# Editing an antibody Fv against a rhodanese domain-containing protein

The target was a rhodanese domain-containing protein from Coprobacillaceae: MLFGKKDIIKSKEINEAYKEFEEDTSIILLCVDEQVTFDECHPVGAQCFPLRIIEDEAKKMLDKDLKYYVYALRKGTSYTAAKKLVKLGYDAYDLGSSIPFRGPEEGFHKKNRKKRKK

The starting Fv, numbered sequentially along each chain, was: VH: EVQLVQSGAEVKKPGESLKISCKGSGYSFNRFYIGWVRQMPGKGLEWMGDILPRKDKTTYSEKFKVQVTISADKSISTAYLQWSSLKASDTAMYYCARLSPGSIFFKSSHLNYWGQGTLVTVSS VL: DIVMTQTPLSLSVTPGQPASISCRSSQSLLDILGNTALHWYLQKPGQSPQLLIYKASLRFSGVPDRFSGSGSGTDFTLKISRVEAEDVGVYYCSQSLQQTITFGQGTKVEIK

Predicted complex (target, then binder):
């Protein structure tokens, strides 16, 4: 991998990004975990598109005229997904982990803001 | 809280036009598909089609594709189901429902919040 | 066209007894995300339909745990472990594998 060759991935803190997402309908809040993880708990308004299918399915399913705020449970997953989307020509930002998220959540097993708080 | 509130019951004659509405609140209206479901008297549920308001993107069941028009007005968070010429066989209950988890691009969606229904009666 | 077939179409149950409804699809409902696009709805008398179970086995918010869904591929089951009077109505399975949605015929559940 050739680090530093224009591979800088834009990032935002997830709670600040969520405020922008609520105000701008051109922003998509994109969870890149598997659907089962997404269905358990996710920020209200988020949509699931697993990292696993990005290379094969993004061009068929995602609009290039939208801005993608990408998150996952694990920071590495989010970063990898954002990087793949940027390489495919999408406007994507890495939000990192969903763990510090404090906004509204939905799913069959709501965990609210306490997933990993000590 | 998510709410879908539909327009009131309609009594019409064959050949008349009609436009019924579904107003969404408590969520980002433009980001979610709104579907329409028909239930004829004493019968089951039939999906008619849906719309994604943000993109004005519609999908129709083949059965209903030429019979109705689905539209939305984003400025008032409202979806519509419309007939140009009603038939007696259009007598039914019509529900709107929101697709989840926000089906902007995914196939596997479920109808998680439903309107109260609009009864349309078309009699000669 | 994915055809959804429910059995039985009508079910009379003694209060407190279990009930089971079957749903069969004409093709697999496994999507590219690895989930099963099969959902269950209840329409109580005089009411709008309401979501009970989504993705074959997940209970929607507020649904009592006496409701459970199971199955994979083409064969699915909704179970009510102890039927209560408030559970009467028509139960529908549906598929949403593609952008088209189809429903089963419905199963009317009544109390004996």
């Amino acid at each position: 991998m050739l680090f530093g060759k224009k591979d800088i991935i834009k990032s935002k803190e997830i709670n600040e990004a969520y405020k922008e997402f609520e105000e701008d309908t051109s922003i998509i809040l994109l969870c890149v975990d598997e659907q089962v993880t997404f269905d358990e708990c996710h920020p209200v308004g988020a949509q699931c598109f697993p990292l696993r299918i990005i290379e094969d399915e993004a061009k068929k399913m995602l609009d290039k005229d939208l801005k993608y705020y990408v998150y996952a449970l694990r920071k590495g997953t989010s970063y990898t997904a954002a990087k793949k989307l940027v390489k495919l020509g999408y406007d994507a930002y890495d939000l990192g982990s969903s763990i510090p998220f404090r906004g509204p959540e939905e799913g069959f097993h709501k965990k609210n803001r306490k997933k990993r708080k000590k | 809280e998510v709410q879908l509130v539909q327009s009131g019951a309609e009594v019409k004659k064959p050949g008349e036009s009609l436009k019924i509405s579904c107003k969404g609140s408590g969520y980002s209206f433009n980001r979610f598909y709104i579907g329409w479901v028909r239930q004829m008297p004493g019968k089951g549920l039939e999906w008619m089609g849906d719309i994604l308001p943000r993109k004005d993107k519609t999908t129709y069941s083949e059965k209903f594709k030429v019979q109705v028009t689905i539209s939305a007005d984003k400025s008032i968070s409202t979806a519509y189901l419309q007939w140009s010429s009603l038939k007696a066989s259009d007598t039914a209950m019509y529900y709107c429902a929101r697709l989840s988890p926000g089906s902007i691009f995914f196939k596997s969606s479920h109808l998680n919040y439903w309107g109260q229904g609009t009864l349309v009666t078309v009699s000669s | 066209d994915i055809v959804m077939t429910q059995t039985p179409l009508s079910l009379s149950v003694t209060p407190g007894q279990p009930a089971s409804i079957s749903c069969r699809s004409s093709q697999s409902l496994l999507d590219i995300l690895g989930n099963t696009a099969l959902h269950w709805y209840l329409q109580k008398p005089g009411q709008s339909p309401q979501l009970l179970i989504y993705k074959a086995s997940l209970r929607f918010s507020g649904v009592p745990d006496r409701f459970s869904g199971s199955g994979s591929g083409t064969d699915f089951t909704l179970k009510i472990s102890r039927v209560e009077a408030e559970d009467v109505g028509v139960y529908y399975c549906s598929q949403s594998l593609q952008q088209t949605i189809t429903f089963g015929q419905g199963t009317k559940v009544e109390i004996k």

All structures and effects on binding described here came from computation, and none was measured.

1. The first candidate combined H:F106V in CDR-H3 with L:L33E in CDR-L1 (H: and L: mark the heavy and light chains; target residues have no prefix). The starting Fv could not be placed reliably on the target, so the old contacts were unknown. The candidate scored below it, with an equally unresolved pose that offered no explanation.

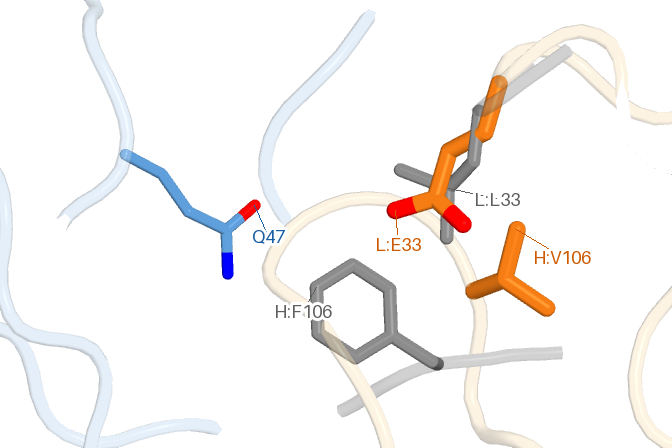
H:F106V and L:L33E near target Q47, with the old binder laid onto the new pose, old side chains in gray, new ones in orange and the target in blue. Only one of the repeated predictions is pictured each time, with dashes for its possible hydrogen bonds; the discussion ignores those that don't recur across predictions.

2. L:L33D and L:G34Y changed neighboring CDR-L1 residues of the starting Fv, again with no known partners. The predicted effect was negative. Adding an acid and an aromatic ring produced no dependable pose to interpret.

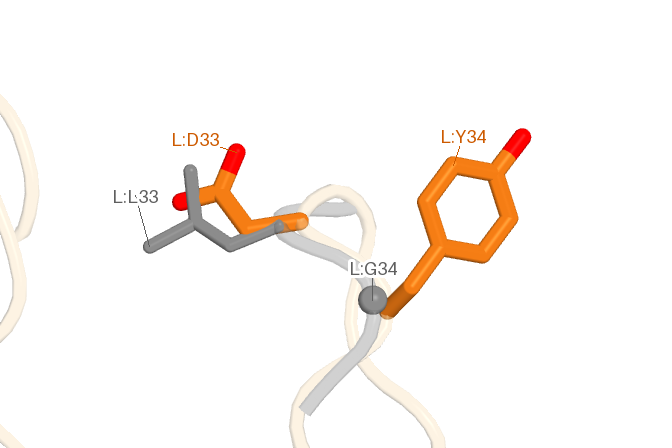
L:L33D and L:G34Y, with the old binder laid onto the new pose and no target residue close enough to draw.

3. H:P101S and H:S109Y altered CDR-H3, whose contacts were likewise undefined. This candidate came out far ahead in the prediction and became the parent, the design on which further swaps were made. A pose now emerged, although H:S101 held no steady contact and H:Y109 only grazed Q35. Removing proline may have let the loop adopt a better shape, but neither swap was tested alone.

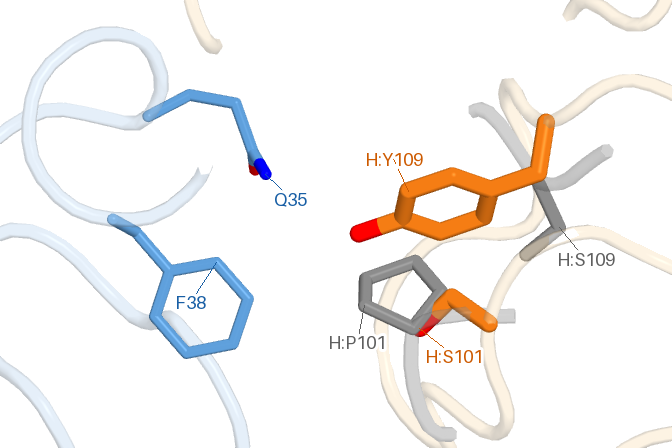
H:P101S and H:S109Y with target Q35 and F38.

4. H:R31H and H:I34V changed CDR-H1, where the arginine rested against F21 and G45 and the isoleucine had no lasting partner. The pair was predicted to strengthen binding and was carried forward. In a shifted pose, H:H31 hydrogen-bonded to the backbone of F21 and D24 and lay against F21 and T25. H:N30 met T25 and H:F32 met V44 and G45, while H:F105 left F49. The compact histidine ring may have helped the loop settle, though the valine could have contributed indirectly.

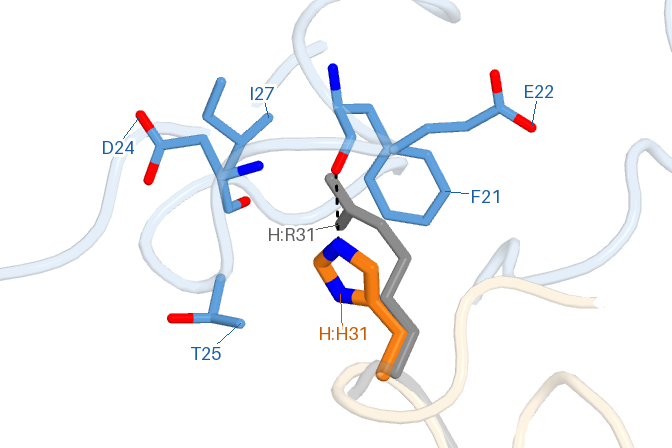
H:R31H near target F21, D24 and T25, with the old binder laid onto the new pose.

5. L:I32F enlarged a CDR-L1 residue that touched E57, and L:I101Y changed a CDR-L3 residue with no stable contact. The candidate was far inferior by the score. It could no longer be placed with confidence, leaving the cause unclear.

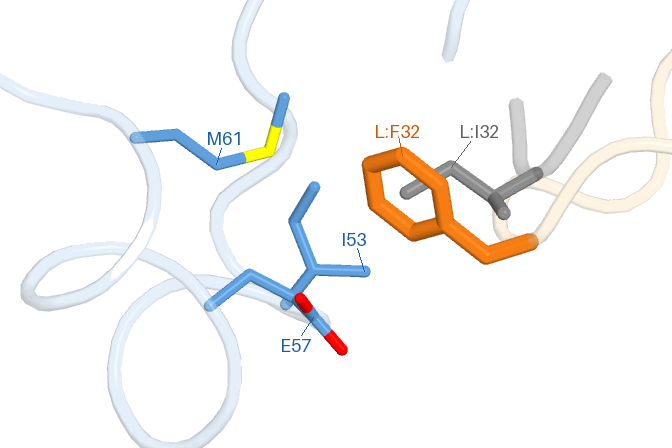
L:I32F beside target I53, E57 and M61.

6. H:S28N replaced a CDR-H1 serine that brushed E22, and H:F105G removed a CDR-H3 ring seated against I28, L30, Q47 and L62. The predicted effect was strongly negative. H:N28 only skimmed F21 and T25, and H:G105 only F49 and M61. H:I104 reached L62, but hydrogen bonds from H:H31 to F21 and H:S101 to G45 disappeared. Glycine, having no side chain, probably left a largely hydrophobic patch poorly covered.

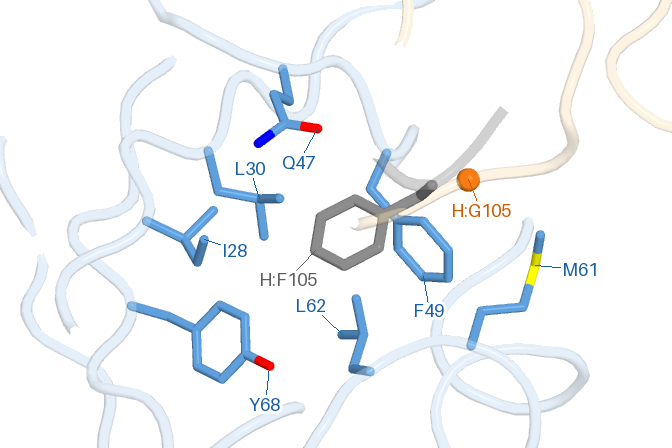
H:F105G among target I28, L30, Q47, F49, M61 and L62.

7. L:L30V shortened a CDR-L1 leucine with no regular target partner, while L:I32F replaced the isoleucine against E57. The candidate scored far below the parent. No trustworthy pose remained, so contacts could not show which swap was responsible.

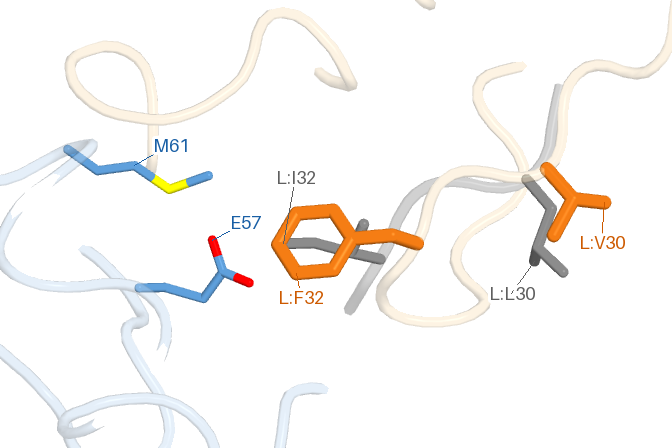
L:L30V and L:I32F with target E57 and M61.

8. This candidate carried H:H31R, H:F105G and H:Y109I. The histidine had engaged F21, D24 and T25, the phenylalanine had covered the I28 and L62 patch, and the tyrosine had no steady partner. It came out far behind in the prediction. The pose moved, and although H:R31 bonded to the backbone of F21, D24 and I27, H:N30 and H:F32 lost their packing and H:G105 merely grazed M61. A new salt bridge from H:R54 to D65 apparently could not compensate.

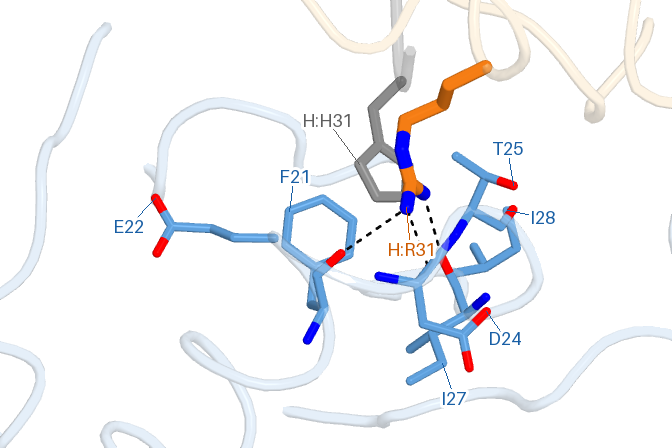
H:H31R beside target F21, D24, T25 and I27.

9. H:N112M changed a CDR-H3 residue lightly touching E106, and L:I32F changed the one resting on E57. Together they were predicted to weaken binding greatly. The methionine packed against E106 and the phenylalanine against E57 and M61, while L:L33 left P50 and L:N35 lost its hydrogen bond to Q35. Covering an acidic group with a nonpolar side chain can be costly, but the methionine's share of the loss was not isolated.

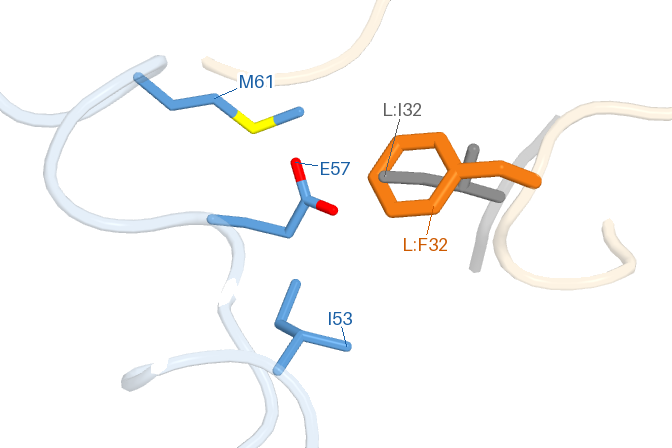
L:I32F with target I53, E57 and M61.

10. H:F105G took the ring off I28, L30, Q47 and L62, and H:Y109S restored serine at a position without stable contact. The candidate scored far below the parent. Neither new residue held the target. CDR-H3 traded its backbone hydrogen bonds to A46 and Q47 for a different set involving A46, C48 and Q35, suggesting that the phenylalanine had helped keep the loop in register.

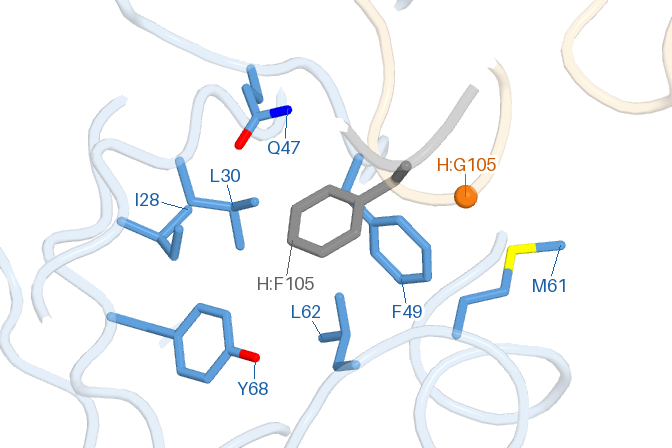
H:F105G near target I28, L30, Q47 and L62.

11. L:I32F, L:N35S and L:F60Q came together. The isoleucine had touched E57, the CDR-L1 asparagine had packed against and hydrogen-bonded to Q35, and the CDR-L2 phenylalanine had no persistent contact. Superior by the score, this candidate became the parent. L:F32 lay across I53 and E57, while L:S35 only brushed Q35 and D39. The ring plausibly suited hydrophobic I53, but L:I32F had also appeared in candidates 5, 7 and 9, so any benefit seemed to depend on its companions.

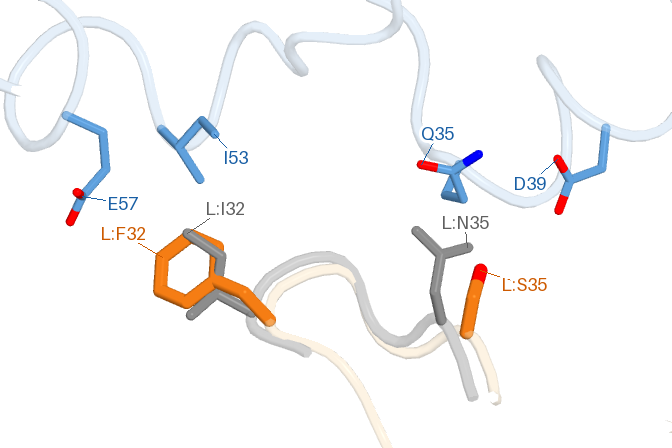
L:I32F and L:N35S with target Q35, D39, I53 and E57.

12. H:F105G removed the ring now lying on I28, Q47 and L62, and L:I101Y enlarged a residue that did not steadily engage the target. The predicted effect was negative. The tyrosine found no partner and the glycine scarcely reached M61. H:I104 picked up F49 and L62, but hydrogen bonds from H:S101 to E106 and H:G102 to A46 were lost, again suggesting that the ring supported its loop.

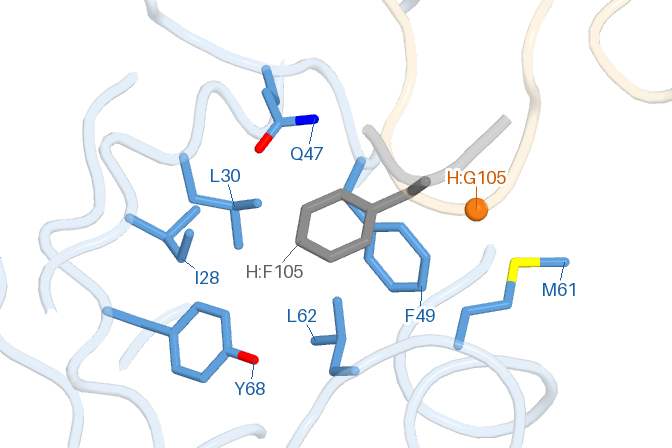
H:F105G with target I28, Q47, F49, M61 and L62.

13. H:S28N and H:F105G were joined by L:T100P in CDR-L3. The serine had grazed E22, the ring had covered I28, Q47 and L62, and the threonine had no firm contact. The prediction put this candidate far behind. In an altered pose, H:N28 met T25 while H:N30 and H:H31 lost it. H:G105 made only glancing contacts, and H:I104 moved onto I28, F49 and L62, apparently a poor substitute for the ring.

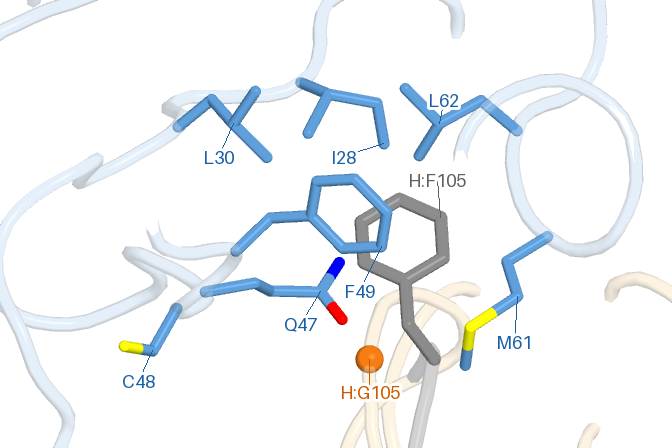
H:F105G near target I28, Q47, C48, F49, M61 and L62.

14. H:S28N, H:F105G and L:I101Y replaced the serine near E22, the ring on the I28 and L62 patch, and an isoleucine with no steady partner. The result was far inferior by the score. H:N28 skimmed the stretch from F21 to I27, H:G105 made faint contacts, and L:Y101 stayed unengaged. CDR-H3 lost the same bonds as in candidate 12, which differed only in lacking H:S28N, so the asparagine probably added a cost in this setting.

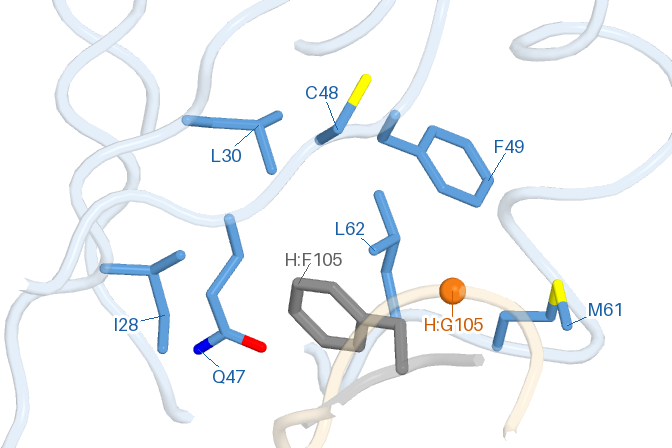
H:F105G among target I28, L30, Q47, C48, F49 and L62.

15. The swaps were H:K55E, H:S101P and L:F32P. The CDR-H2 lysine had formed a salt bridge with D63, the serine had hydrogen-bonded to E106 and the G45 backbone, and the ring had touched I53 and E57. Binding was predicted to weaken sharply. None of the new residues kept a steady contact, and H:G102 and H:S103 lost their backbone bonds to A46 and Q47. Glutamate would be expected to repel D63, and proline lacks both serine's hydroxyl and a backbone NH. That fitted candidate 3, though the individual costs could not be separated.

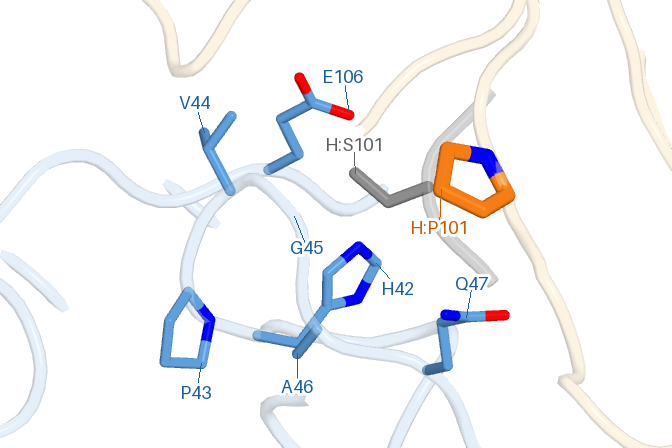
H:S101P beside target G45, A46, Q47 and E106.

16. H:K55I replaced the lysine paired with D63, and H:F105G the ring against I28, Q47 and L62. This candidate scored far below the parent. The pose shifted, with H:I55 against T25, H:G105 just reaching M61, and H:H31 giving up T25 and its bond to F21 while gaining G45. Losing both a charge pair and a hydrophobic anchor likely outweighed the new contacts.

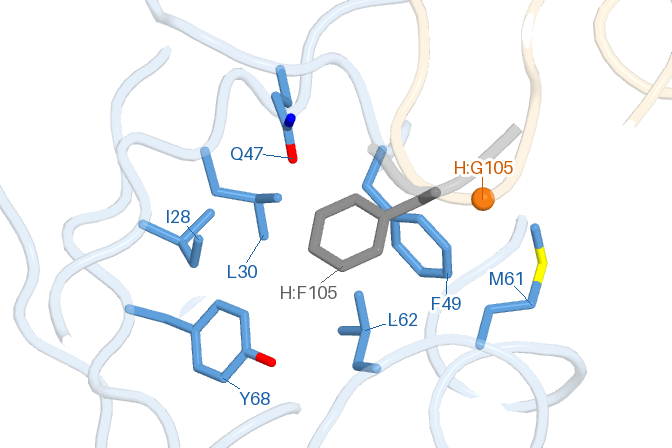
H:F105G with target I28, Q47, M61 and L62.

17. H:H31R, H:F105G and L:S35N changed the histidine on F21 and T25, the ring on I28, Q47 and L62, and the serine near Q35 and D39. The predicted effect was large and negative. H:R31 bonded to the backbone of F21, D24 and I27, H:G105 to that of M61, and L:N35 to Q35. However, the pose moved, H:F32 left V44 and G45, and H:R98 lost its salt bridge with E106. The added hydrogen bonds seemed unable to repay those losses and the missing ring.

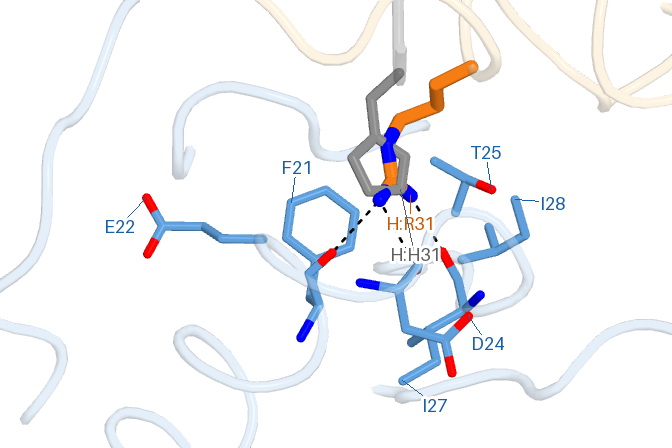
H:H31R near target F21, D24, T25 and I27.

The best design was candidate 11, which carried H:R31H, H:I34V, H:P101S, H:S109Y, L:I32F, L:N35S and L:F60Q. It scored far above the start, with a moderately confident predicted interface. Its sequence was: VH: EVQLVQSGAEVKKPGESLKISCKGSGYSFNHFYVGWVRQMPGKGLEWMGDILPRKDKTTYSEKFKVQVTISADKSISTAYLQWSSLKASDTAMYYCARLSSGSIFFKSYHLNYWGQGTLVTVSS VL: DIVMTQTPLSLSVTPGQPASISCRSSQSLLDFLGSTALHWYLQKPGQSPQLLIYKASLRQSGVPDRFSGSGSGTDFTLKISRVEAEDVGVYYCSQSLQQTITFGQGTKVEIK

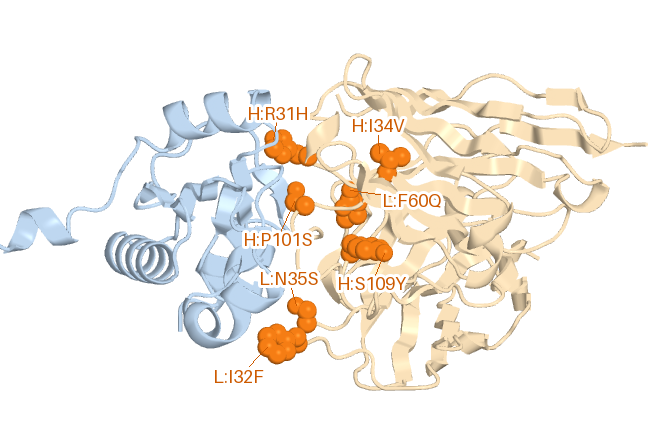
The final complex, with the target in pale blue, the binder in pale orange and side chains that differ from the start as orange spheres.

The predictions favored a CDR-H3 lying along G45 to Q47, with a small hydrogen-bonding serine at H:101, backbone bonds from H:G102 through H:I104, and an aromatic ring at H:105 covering I28, Q47 and L62. H:F106 added a hydrophobic ring against F49, I53 and M61. In CDR-H1, they favored histidine at H:31 against F21 and T25, flanked by H:N30 on T25 and H:F32 on V44 and G45.

In the best model, basic side chains answered the target's acids: H:K55 with D63, H:R98 with E106 and L:K55 with D39, although only H:K55 was varied. The light chain also supplied nonpolar packing through L:L33, L:L58 and L:F32, the last favored only alongside L:N35S and L:F60Q.

The predictions argued most consistently against glycine at H:105, and also against proline at H:101 or L:32, asparagine at H:28 and loss of the positive charge at H:55. Because every candidate combined swaps, these preferences for single positions remained inferences.